The target is the bacterial DNA mismatch repair protein MutS.

Target sequence: MNDRDFEPANPPEEEESLSEPIELPLEDVLDLHAFSPKEVRDLVEDYLQQAYEAGFTQVRIIHGKGKGVQRAMVHAVLAKSPYVRAVETAPVDWGGWGATVVYLKGRGEEK

Starting binder: ERLLRIVLKSSDPEVREKILEIVRNAESMSLEELAERRRELKKKFPGSKEVYQLLQYFSYLRRKRQQ

In silico complex, binder last:
């Protein structure tokens, strides 16, 4: 465990990965199924920014039908978001009242 | 095709180390393990943007395994 073999300069493939952003799959769907209403505001706000920067123009947020608490929280975030152009209730085959379709502004468009 | 990008260079070192550990192992974690890790991350790093970005990835993994 001593420092004689320390190789700070050259684990080359992992160092190159670590010097760049981690890239993970991003979908045009955000499923809030496992999250509480308190988590929804931050999660949705960050998701909208990521989707906007990734160039999505339409995304779907699945919040469920339940008591409507998550839906209300989602809609409150969408109403204040600088990234959102329009909001619709999803068509029945996309989740209906349990999901919301969000139309995003194009990158560079709002300015 | 479209990618979630988590920028680690400006992250708190503790958050960065945790995110790297989780990303390396997330695809091998069960849905139950992912739920446990989600709860732990939210408690330990409240308000961390990088953690919320990782939680989006957990949502993606959960969805893919249910397909």
């Amino acid at each position: 465990m001593n420092d004689r073999d320390f190789e700070p300069a050259n684990p080359p493939e992992e160092e190159e990965s670590l010097s760049e952003p981690i890239e993970l799959p991003l979908e045009d769907v955000l499923d809030l199924h496992a999250f509480s209403p308190k988590e929804v505001r931050d999660l949705v706000e960050d998701y909208l920014q990521q989707a906007y920067e990734a160039g999505f123009t339409q995304v779907r947020i699945i919040h469920g039908k339940g008591k409507g608490v998550q839906r209300a929280m989602v809609h409150a975030v969408l109403a204040k978001s600088p990234y959102v152009r329009a909001v619709e209730t999803a068509p029945v085959d996309w989740g209906g009242w349990g999901a919301t379709v969000v139309y995003l502004k194009g990158r560079g468009e709002e300015k | 095709e479209r990618l979630l990008r988590i920028v680690l260079k400006s992250s708190d070192p503790e958050v960065r180390e945790k995110i790297l550990e989780i990303v390396r192992n997330a695809e091998s974690m069960s849905l139950e393990e992912l739920a446990e890790r989600r709860r732990e991350l939210k408690k330990k790093f409240p308000g961390s943007k990088e953690v919320y970005q990782l939680l989006q990835y957990f949502s993606y993994l959960r969805r893919k395994r249910q397909q």

Every structure and binding outcome described here came from computational prediction, and none was measured in an experiment.

## Round 1: positions 4 and 7

Once p.Leu4Gln and p.Val7Tyr were introduced, the predicted interaction with the target strengthened. Both lay in the binder strand that paired with a target strand. Leu4 had packed against the target's Leu24 and Leu26, making a backbone hydrogen bond to Leu24. Gln4 bonded to Leu26 instead and rested on Ala54 and Phe56, while the binder's Arg2 now paired with Asp28: the strand had slid by two residues. Tyr7 kept valine's contact with target Pro21 and also reached Glu23. Either mutation could have driven the gain, and both entered the baseline, the best design so far.

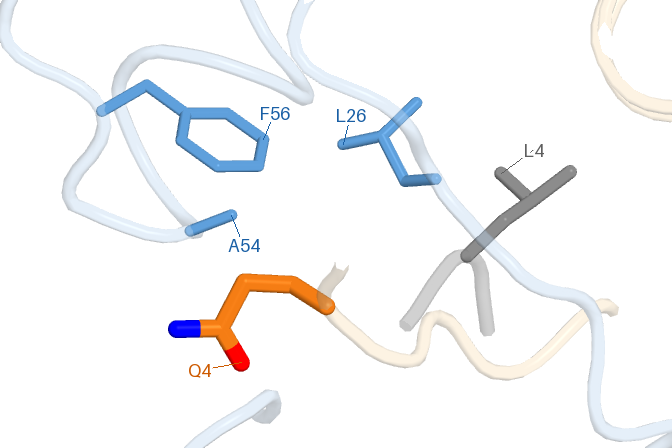
Close-up of p.Leu4Gln with target Leu26, Ala54 and Phe56, the old binder overlaid on the new pose (old side chain gray, new orange, target blue). Each close-up shows one of several predicted models, with close polar atoms joined by dashes; the text goes by what most predictions agree on, which may be fewer bonds.

## Round 2: positions 2 and 55

With p.Arg2Asp and p.Leu55Lys in the sequence, predicted affinity was far lower, and no reliable pose emerged. The binder's Arg2, in the opening loop, had hydrogen-bonded to target Asp28, and Leu55, in the third helix, had leaned on target Phe35. Placing an acid beside an acid, or a charge against a hydrophobic ring, could each have been costly. Neither mutation was kept.

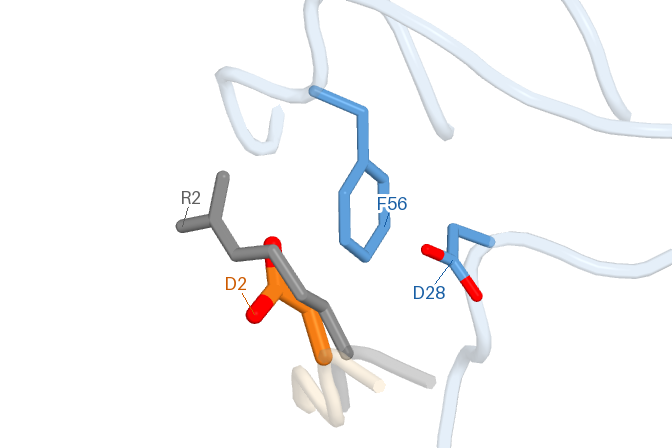
Close-up of p.Arg2Asp with target Asp28 and Phe56.

## Round 3: positions 57 and 63

Compared with the baseline, the binder carrying p.Tyr57Val and p.Arg63Phe showed a large loss of predicted affinity. In its third helix, Tyr57 had covered target Leu24 and Pro25, while Arg63 had formed a salt bridge with Glu27 and lain against Val29 and Asp31. The variant could not be placed with confidence, but valine has less reach than tyrosine, and phenylalanine cannot pair with an acid. Both were discarded.

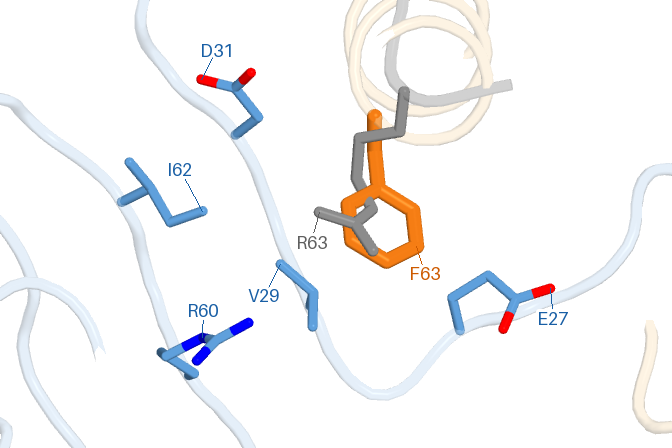
Close-up of p.Arg63Phe with target Glu27, Val29, Asp31, Arg60 and Ile62.

## Round 4: positions 38 and 53

The variant with p.Arg38His and p.Gln53Glu looked like neither a better nor a worse binder in the prediction. In the binder's second helix, His38 replaced arginine's salt bridge to target Glu39 with a hydrogen bond and gave up its packing on Phe35. In the third, Gln53 had only grazed the target, whereas Glu53 hydrogen-bonded to Gln50 but sat near the like charge of Asp46. Gains and losses may have cancelled, and the baseline stood.

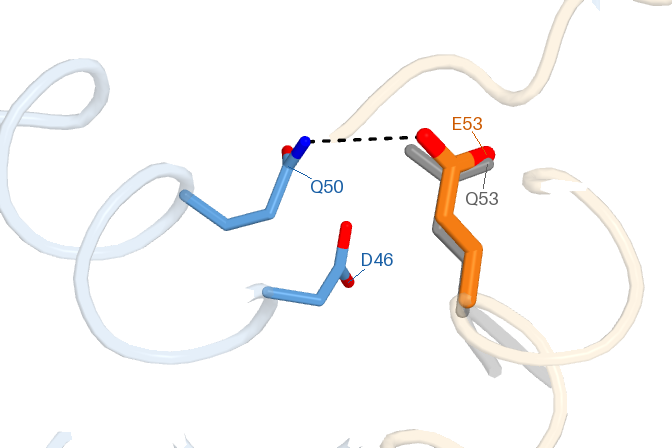
Close-up of p.Gln53Glu with target Asp46 and Gln50.

## Round 5: positions 5 and 9

Together, p.Arg5Ile and p.Lys9Gly compromised predicted affinity. Arg5, on the binder's strand, had formed a salt bridge with target Glu23, which Ile5 merely brushed. In the following loop, Gly9 had no side chain to replace lysine's packing on target Pro21. Removing two positive charges probably suited this acidic stretch poorly, and the pair was dropped.

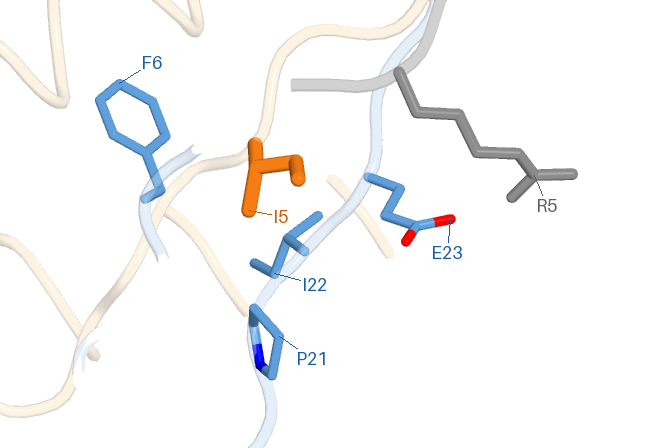
Close-up of p.Arg5Ile with target Phe6, Pro21, Ile22 and Glu23, the old binder overlaid on the new pose.

## Round 6: positions 4 and 63

Once p.Gln4Ile and p.Arg63His were introduced, the modelled interaction weakened, and the pose became uncertain. The binder's Gln4 had paired with target Leu26, and Arg63 had bridged to Glu27. Histidine, shorter and mostly neutral, was probably a poor substitute in that bridge, but this round could not separate the two mutations. The baseline was unchanged.

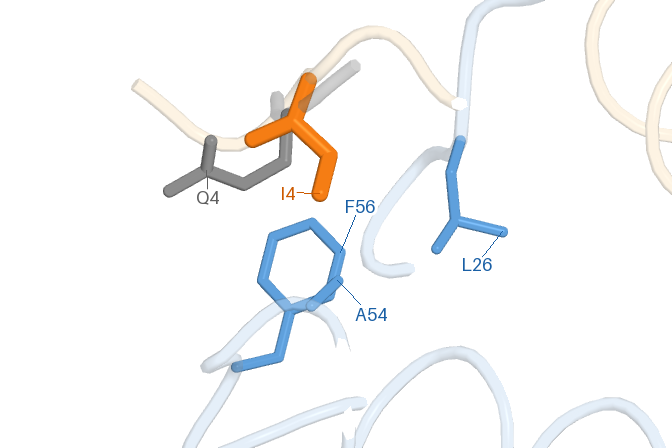
Close-up of p.Gln4Ile with target Leu26, Ala54 and Phe56.

## Round 7: positions 8 and 55

With p.Leu8Ala and p.Leu55Gln in place, expected affinity was much lower, and no dependable complex was modelled. Leu8, on the binder's strand, had packed against target Ile22 and Leu24, and Leu55 against Phe35. Shrinking one leucine and making the other polar plausibly stripped hydrophobic contact from separate patches. Neither was retained.

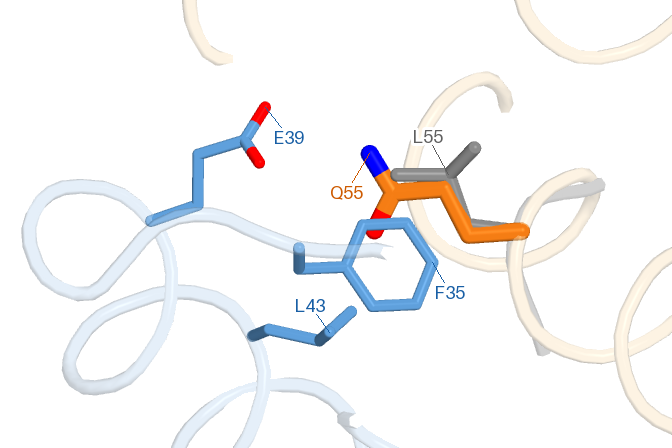
Close-up of p.Leu55Gln with target Phe35, Glu39 and Leu43.

## Round 8: position 56

Relative to the baseline, the binder carrying p.Gln56Ile showed a gain in predicted affinity. Gln56, in the binder's third helix, had made only glancing contact with target Leu26, Leu30, Leu43, Tyr47 and Gln50. Isoleucine settled against Asp46 and Tyr47 on the target's helix. A branched hydrocarbon probably suited these largely nonpolar surroundings better than an amide did. Ile56 joined the baseline.

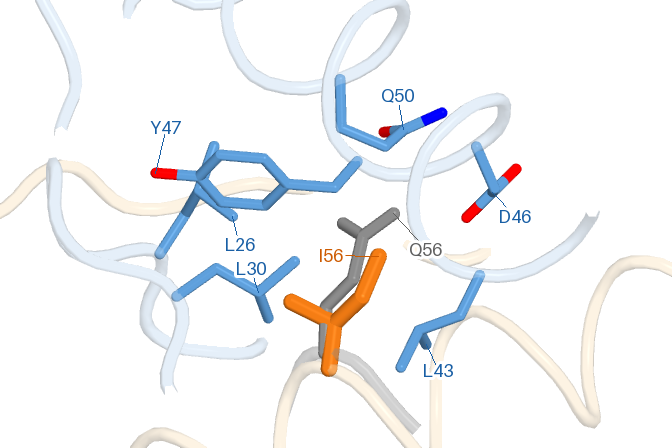
Close-up of p.Gln56Ile with target Leu26, Leu30, Leu43, Asp46, Tyr47 and Gln50.

## Round 9: positions 8 and 63

The variant with p.Leu8Trp and p.Arg63Lys looked like a far worse binder in the model. Its Trp8 kept leucine's contacts with target Ile22 and Leu24. Lys63 preserved the salt bridge to Glu27 and the packing on Val29, but no longer lay against Asp31. These modest changes did not explain so large a drop. Both mutations were set aside.

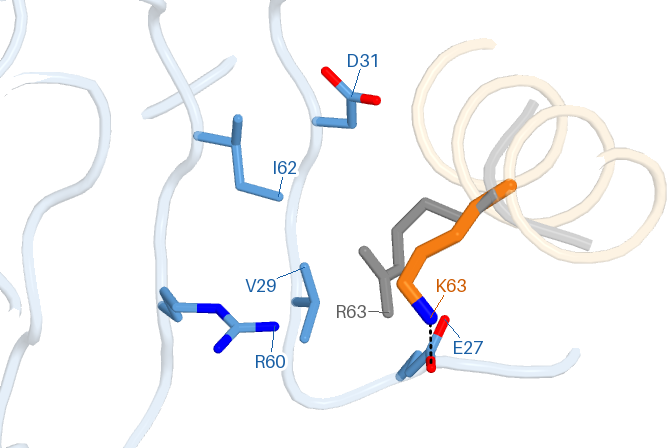
Close-up of p.Arg63Lys with target Glu27, Val29, Asp31, Arg60 and Ile62.

## Round 10: position 1

The p.Glu1Tyr mutation reduced predicted affinity. At the binder's N-terminus, Glu1 had touched target Glu27 and Val29 and formed a salt bridge with Arg60. Tyrosine kept only the Glu27 contact, and the pose shifted, with the binder's Arg2 pairing with Leu26 instead of Asp28. The bulky ring may have disturbed the strand alignment, and it was not kept.

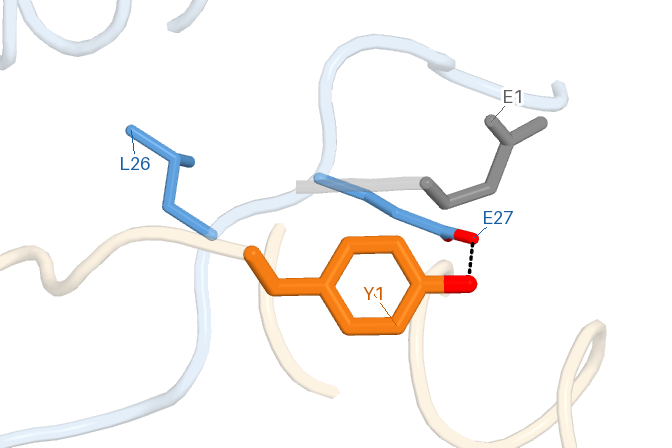
Close-up of p.Glu1Tyr with target Leu26 and Glu27, the old binder overlaid on the new pose.

## Round 11: positions 1 and 52

Once p.Glu1Gly and p.Tyr52Leu were introduced, the computed interaction strengthened. The binder's Gly1 gave up the bridge to target Arg60, but hydrogen-bonded to Glu27 through its backbone and no longer put a negative side chain near Asp28. In the third helix, Leu52 lost tyrosine's hydrogen bond to target Asp42, kept the packing on Asp42 and Asp46, and added Leu43. Less repulsion or a snugger fit could have been responsible, and both mutations were carried forward.

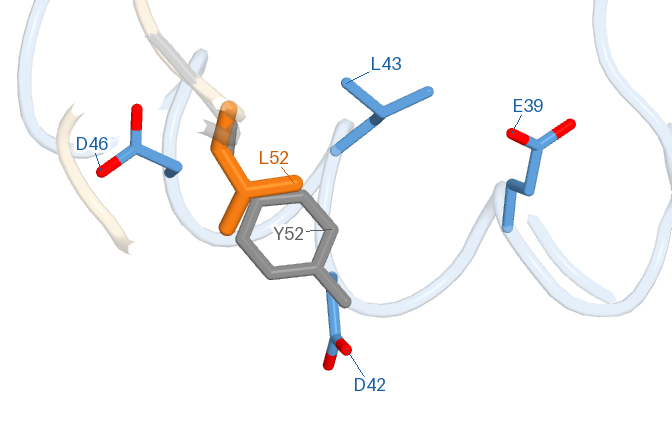
Close-up of p.Tyr52Leu with target Glu39, Asp42, Leu43 and Asp46.

## Round 12: positions 1 and 2

With p.Gly1Glu and p.Arg2Pro in the sequence, predicted affinity was far lower. The binder's restored Glu1 found no stable partner. Pro2 rested on target Asp28 and Phe56 but lost arginine's hydrogen bonds to Asp28. Proline has no amide hydrogen to donate, which probably frayed the end of the strand pairing, though Glu1 may have contributed. The baseline stood.

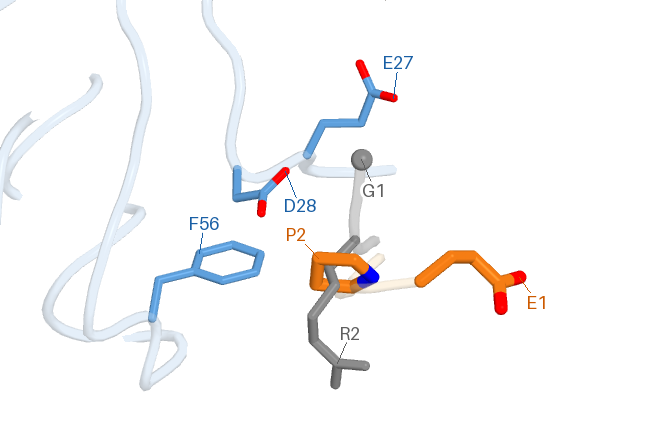
Close-up of p.Arg2Pro and p.Gly1Glu with target Glu27, Asp28 and Phe56.

## Round 13: positions 1 and 10

Against the baseline, the binder carrying p.Gly1Lys and p.Ser10Leu showed a loss of predicted affinity. Despite its complementary charge, Lys1 only skimmed target Glu27 and lacked glycine's hydrogen bond. In the loop after the binder's strand, Ser10 had made no lasting contact. Leu10 packed on target Ile22, but the binder's Leu8 lost its packing there, so one contact may simply have displaced another. Neither mutation was adopted.

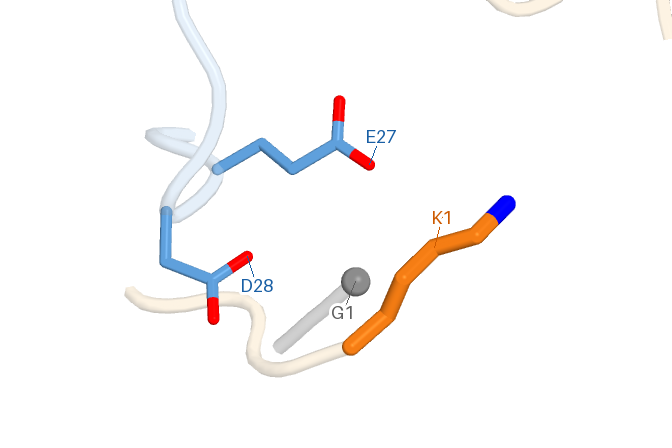
Close-up of p.Gly1Lys with target Glu27 and Asp28.

## Round 14: position 38

The p.Arg38Met variant looked like a better binder in the prediction. Arg38, in the binder's second helix, had hydrogen-bonded to the backbone of target Ala34, packed on Phe35 and bridged to Glu39. Methionine made no persistent contact with the target, so the contacts did not explain the gain. As round 4 had hinted, this salt bridge appeared dispensable. Met38 entered the baseline.

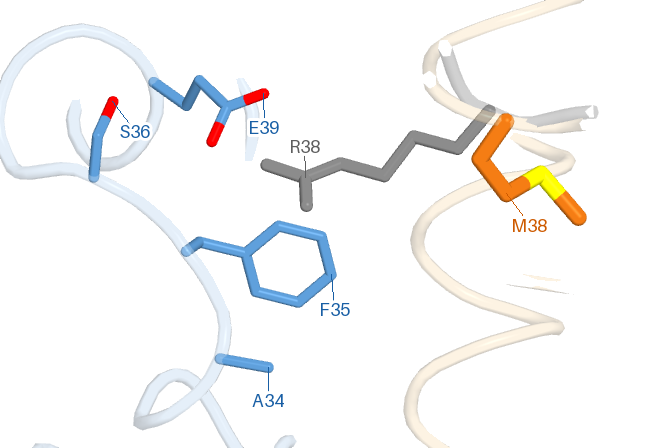
Close-up of p.Arg38Met with target Ala34, Phe35, Ser36 and Glu39.

## Round 15: positions 4 and 63

Applied to the current baseline, p.Gln4Ile and p.Arg63His severely compromised predicted affinity. The pose shifted: the binder's Ile4 paired with target Leu24 rather than Leu26, leaving Ala54 and Phe56 to pack on Leu24 and Gln50. Gly1 and Arg2 lost their hydrogen bonds to target Glu27 and Asp28. His63 offered Glu27 a hydrogen bond in place of a salt bridge. Both were discarded.

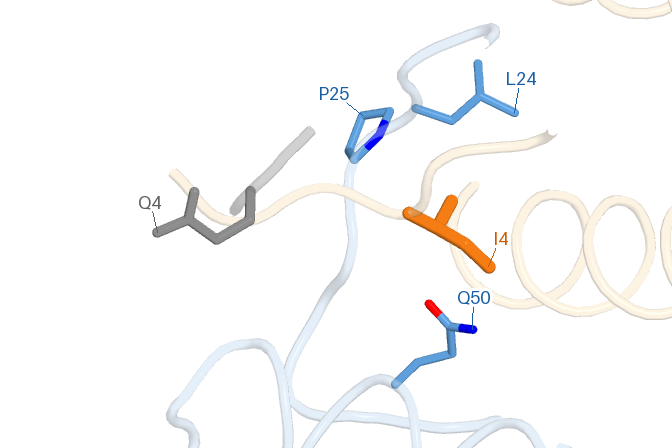
Close-up of p.Gln4Ile with target Leu24, Pro25 and Gln50, the old binder overlaid on the new pose.

## Round 16: position 4

Once p.Gln4Ile was introduced alone, the predicted interaction weakened. The binder's Ile4 again paired with target Leu24, this time packing on Leu26, and the bonds from Gly1 and Arg2 to Glu27 and Asp28 again disappeared. Like the original leucine, isoleucine seemed to draw the strand toward the target's leucines and into the starting alignment. The drop was smaller than in round 15, suggesting that His63 had carried its own cost. Gln4 stayed.

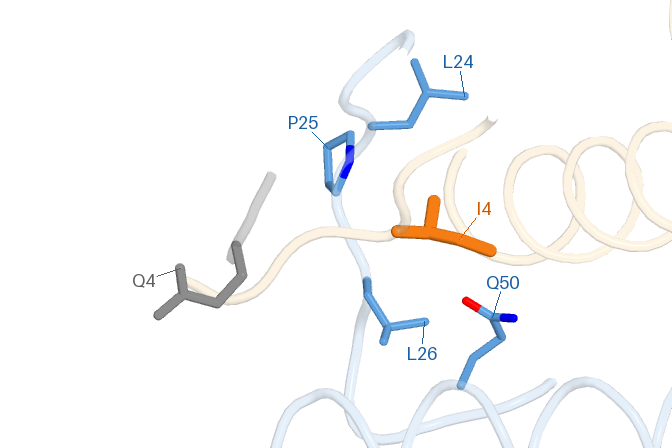
Close-up of p.Gln4Ile with target Leu24, Pro25, Leu26 and Gln50, the old binder overlaid on the new pose.

## Round 17: positions 16 and 58

With p.Arg16Tyr and p.Phe58Tyr in the sequence, predicted affinity was higher. In the binder's first helix, Tyr16 gave up arginine's salt bridge to target Glu20 and its hydrogen bond to Ser19. It kept the bond to the Glu20 backbone and lay across Ser19, Glu20 and Ile22. In the third helix, Tyr58 packed on target Phe35 as phenylalanine had. Broader packing at position 16 was a plausible cause, but it was not tested alone. Both were kept.

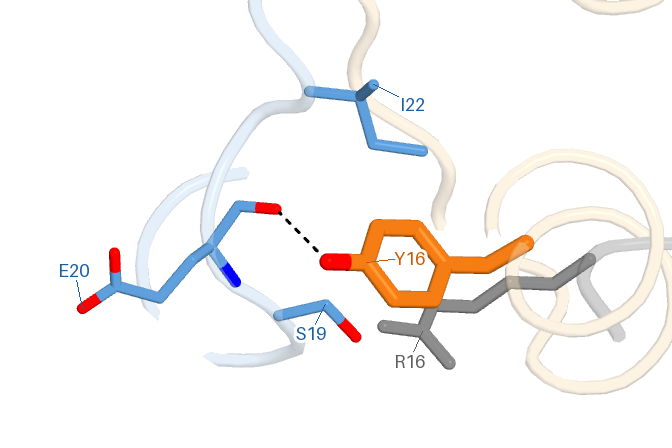
Close-up of p.Arg16Tyr with target Ser19, Glu20 and Ile22.

## What the predictions favored

The best design overall came from round 17 and combined p.Glu1Gly, p.Leu4Gln, p.Val7Tyr, p.Arg16Tyr, p.Arg38Met, p.Tyr52Leu, p.Gln56Ile and p.Phe58Tyr. Its interface was modelled with confidence, and it was predicted to bind far better than the starting binder.

Final binder: GRLQRIYLKSSDPEVYEKILEIVRNAESMSLEELAERMRELKKKFPGSKEVLQLLIYYSYLRRKRQQ

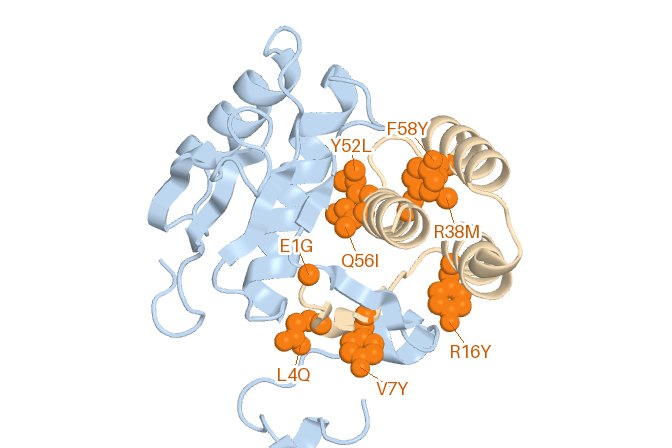
The whole final complex, with the target pale blue, the binder pale orange and side chains that differ from the start as orange spheres.

The predictions favored a binder strand whose positions 8, 6, 4 and 2 paired with the backbones of target Ile22, Leu24, Leu26 and Asp28. Glutamine at position 4 supported that alignment, and the best designs had glycine at position 1.

They also favored well-fitted hydrophobic side chains: the binder's Leu8 and Tyr16 on target Ile22, Tyr57 on Leu24 and Pro25, Leu55 and Tyr58 on Phe35, and Leu52 and Ile56 against the helix bearing Leu43 and Tyr47. Of these, only Ile56 was tested alone. The binder's Arg5 and Arg63 complemented target Glu23 and Glu27, whereas position 38 did better with methionine than with a salt bridge.

The clearest things to avoid were tyrosine at binder position 1, isoleucine at 4 and histidine at 63. On evidence from paired mutations only, the predictions also disfavored aspartate or proline at 2, a much smaller or larger residue at 8, polar residues at 55, and losing Arg5 or Tyr57.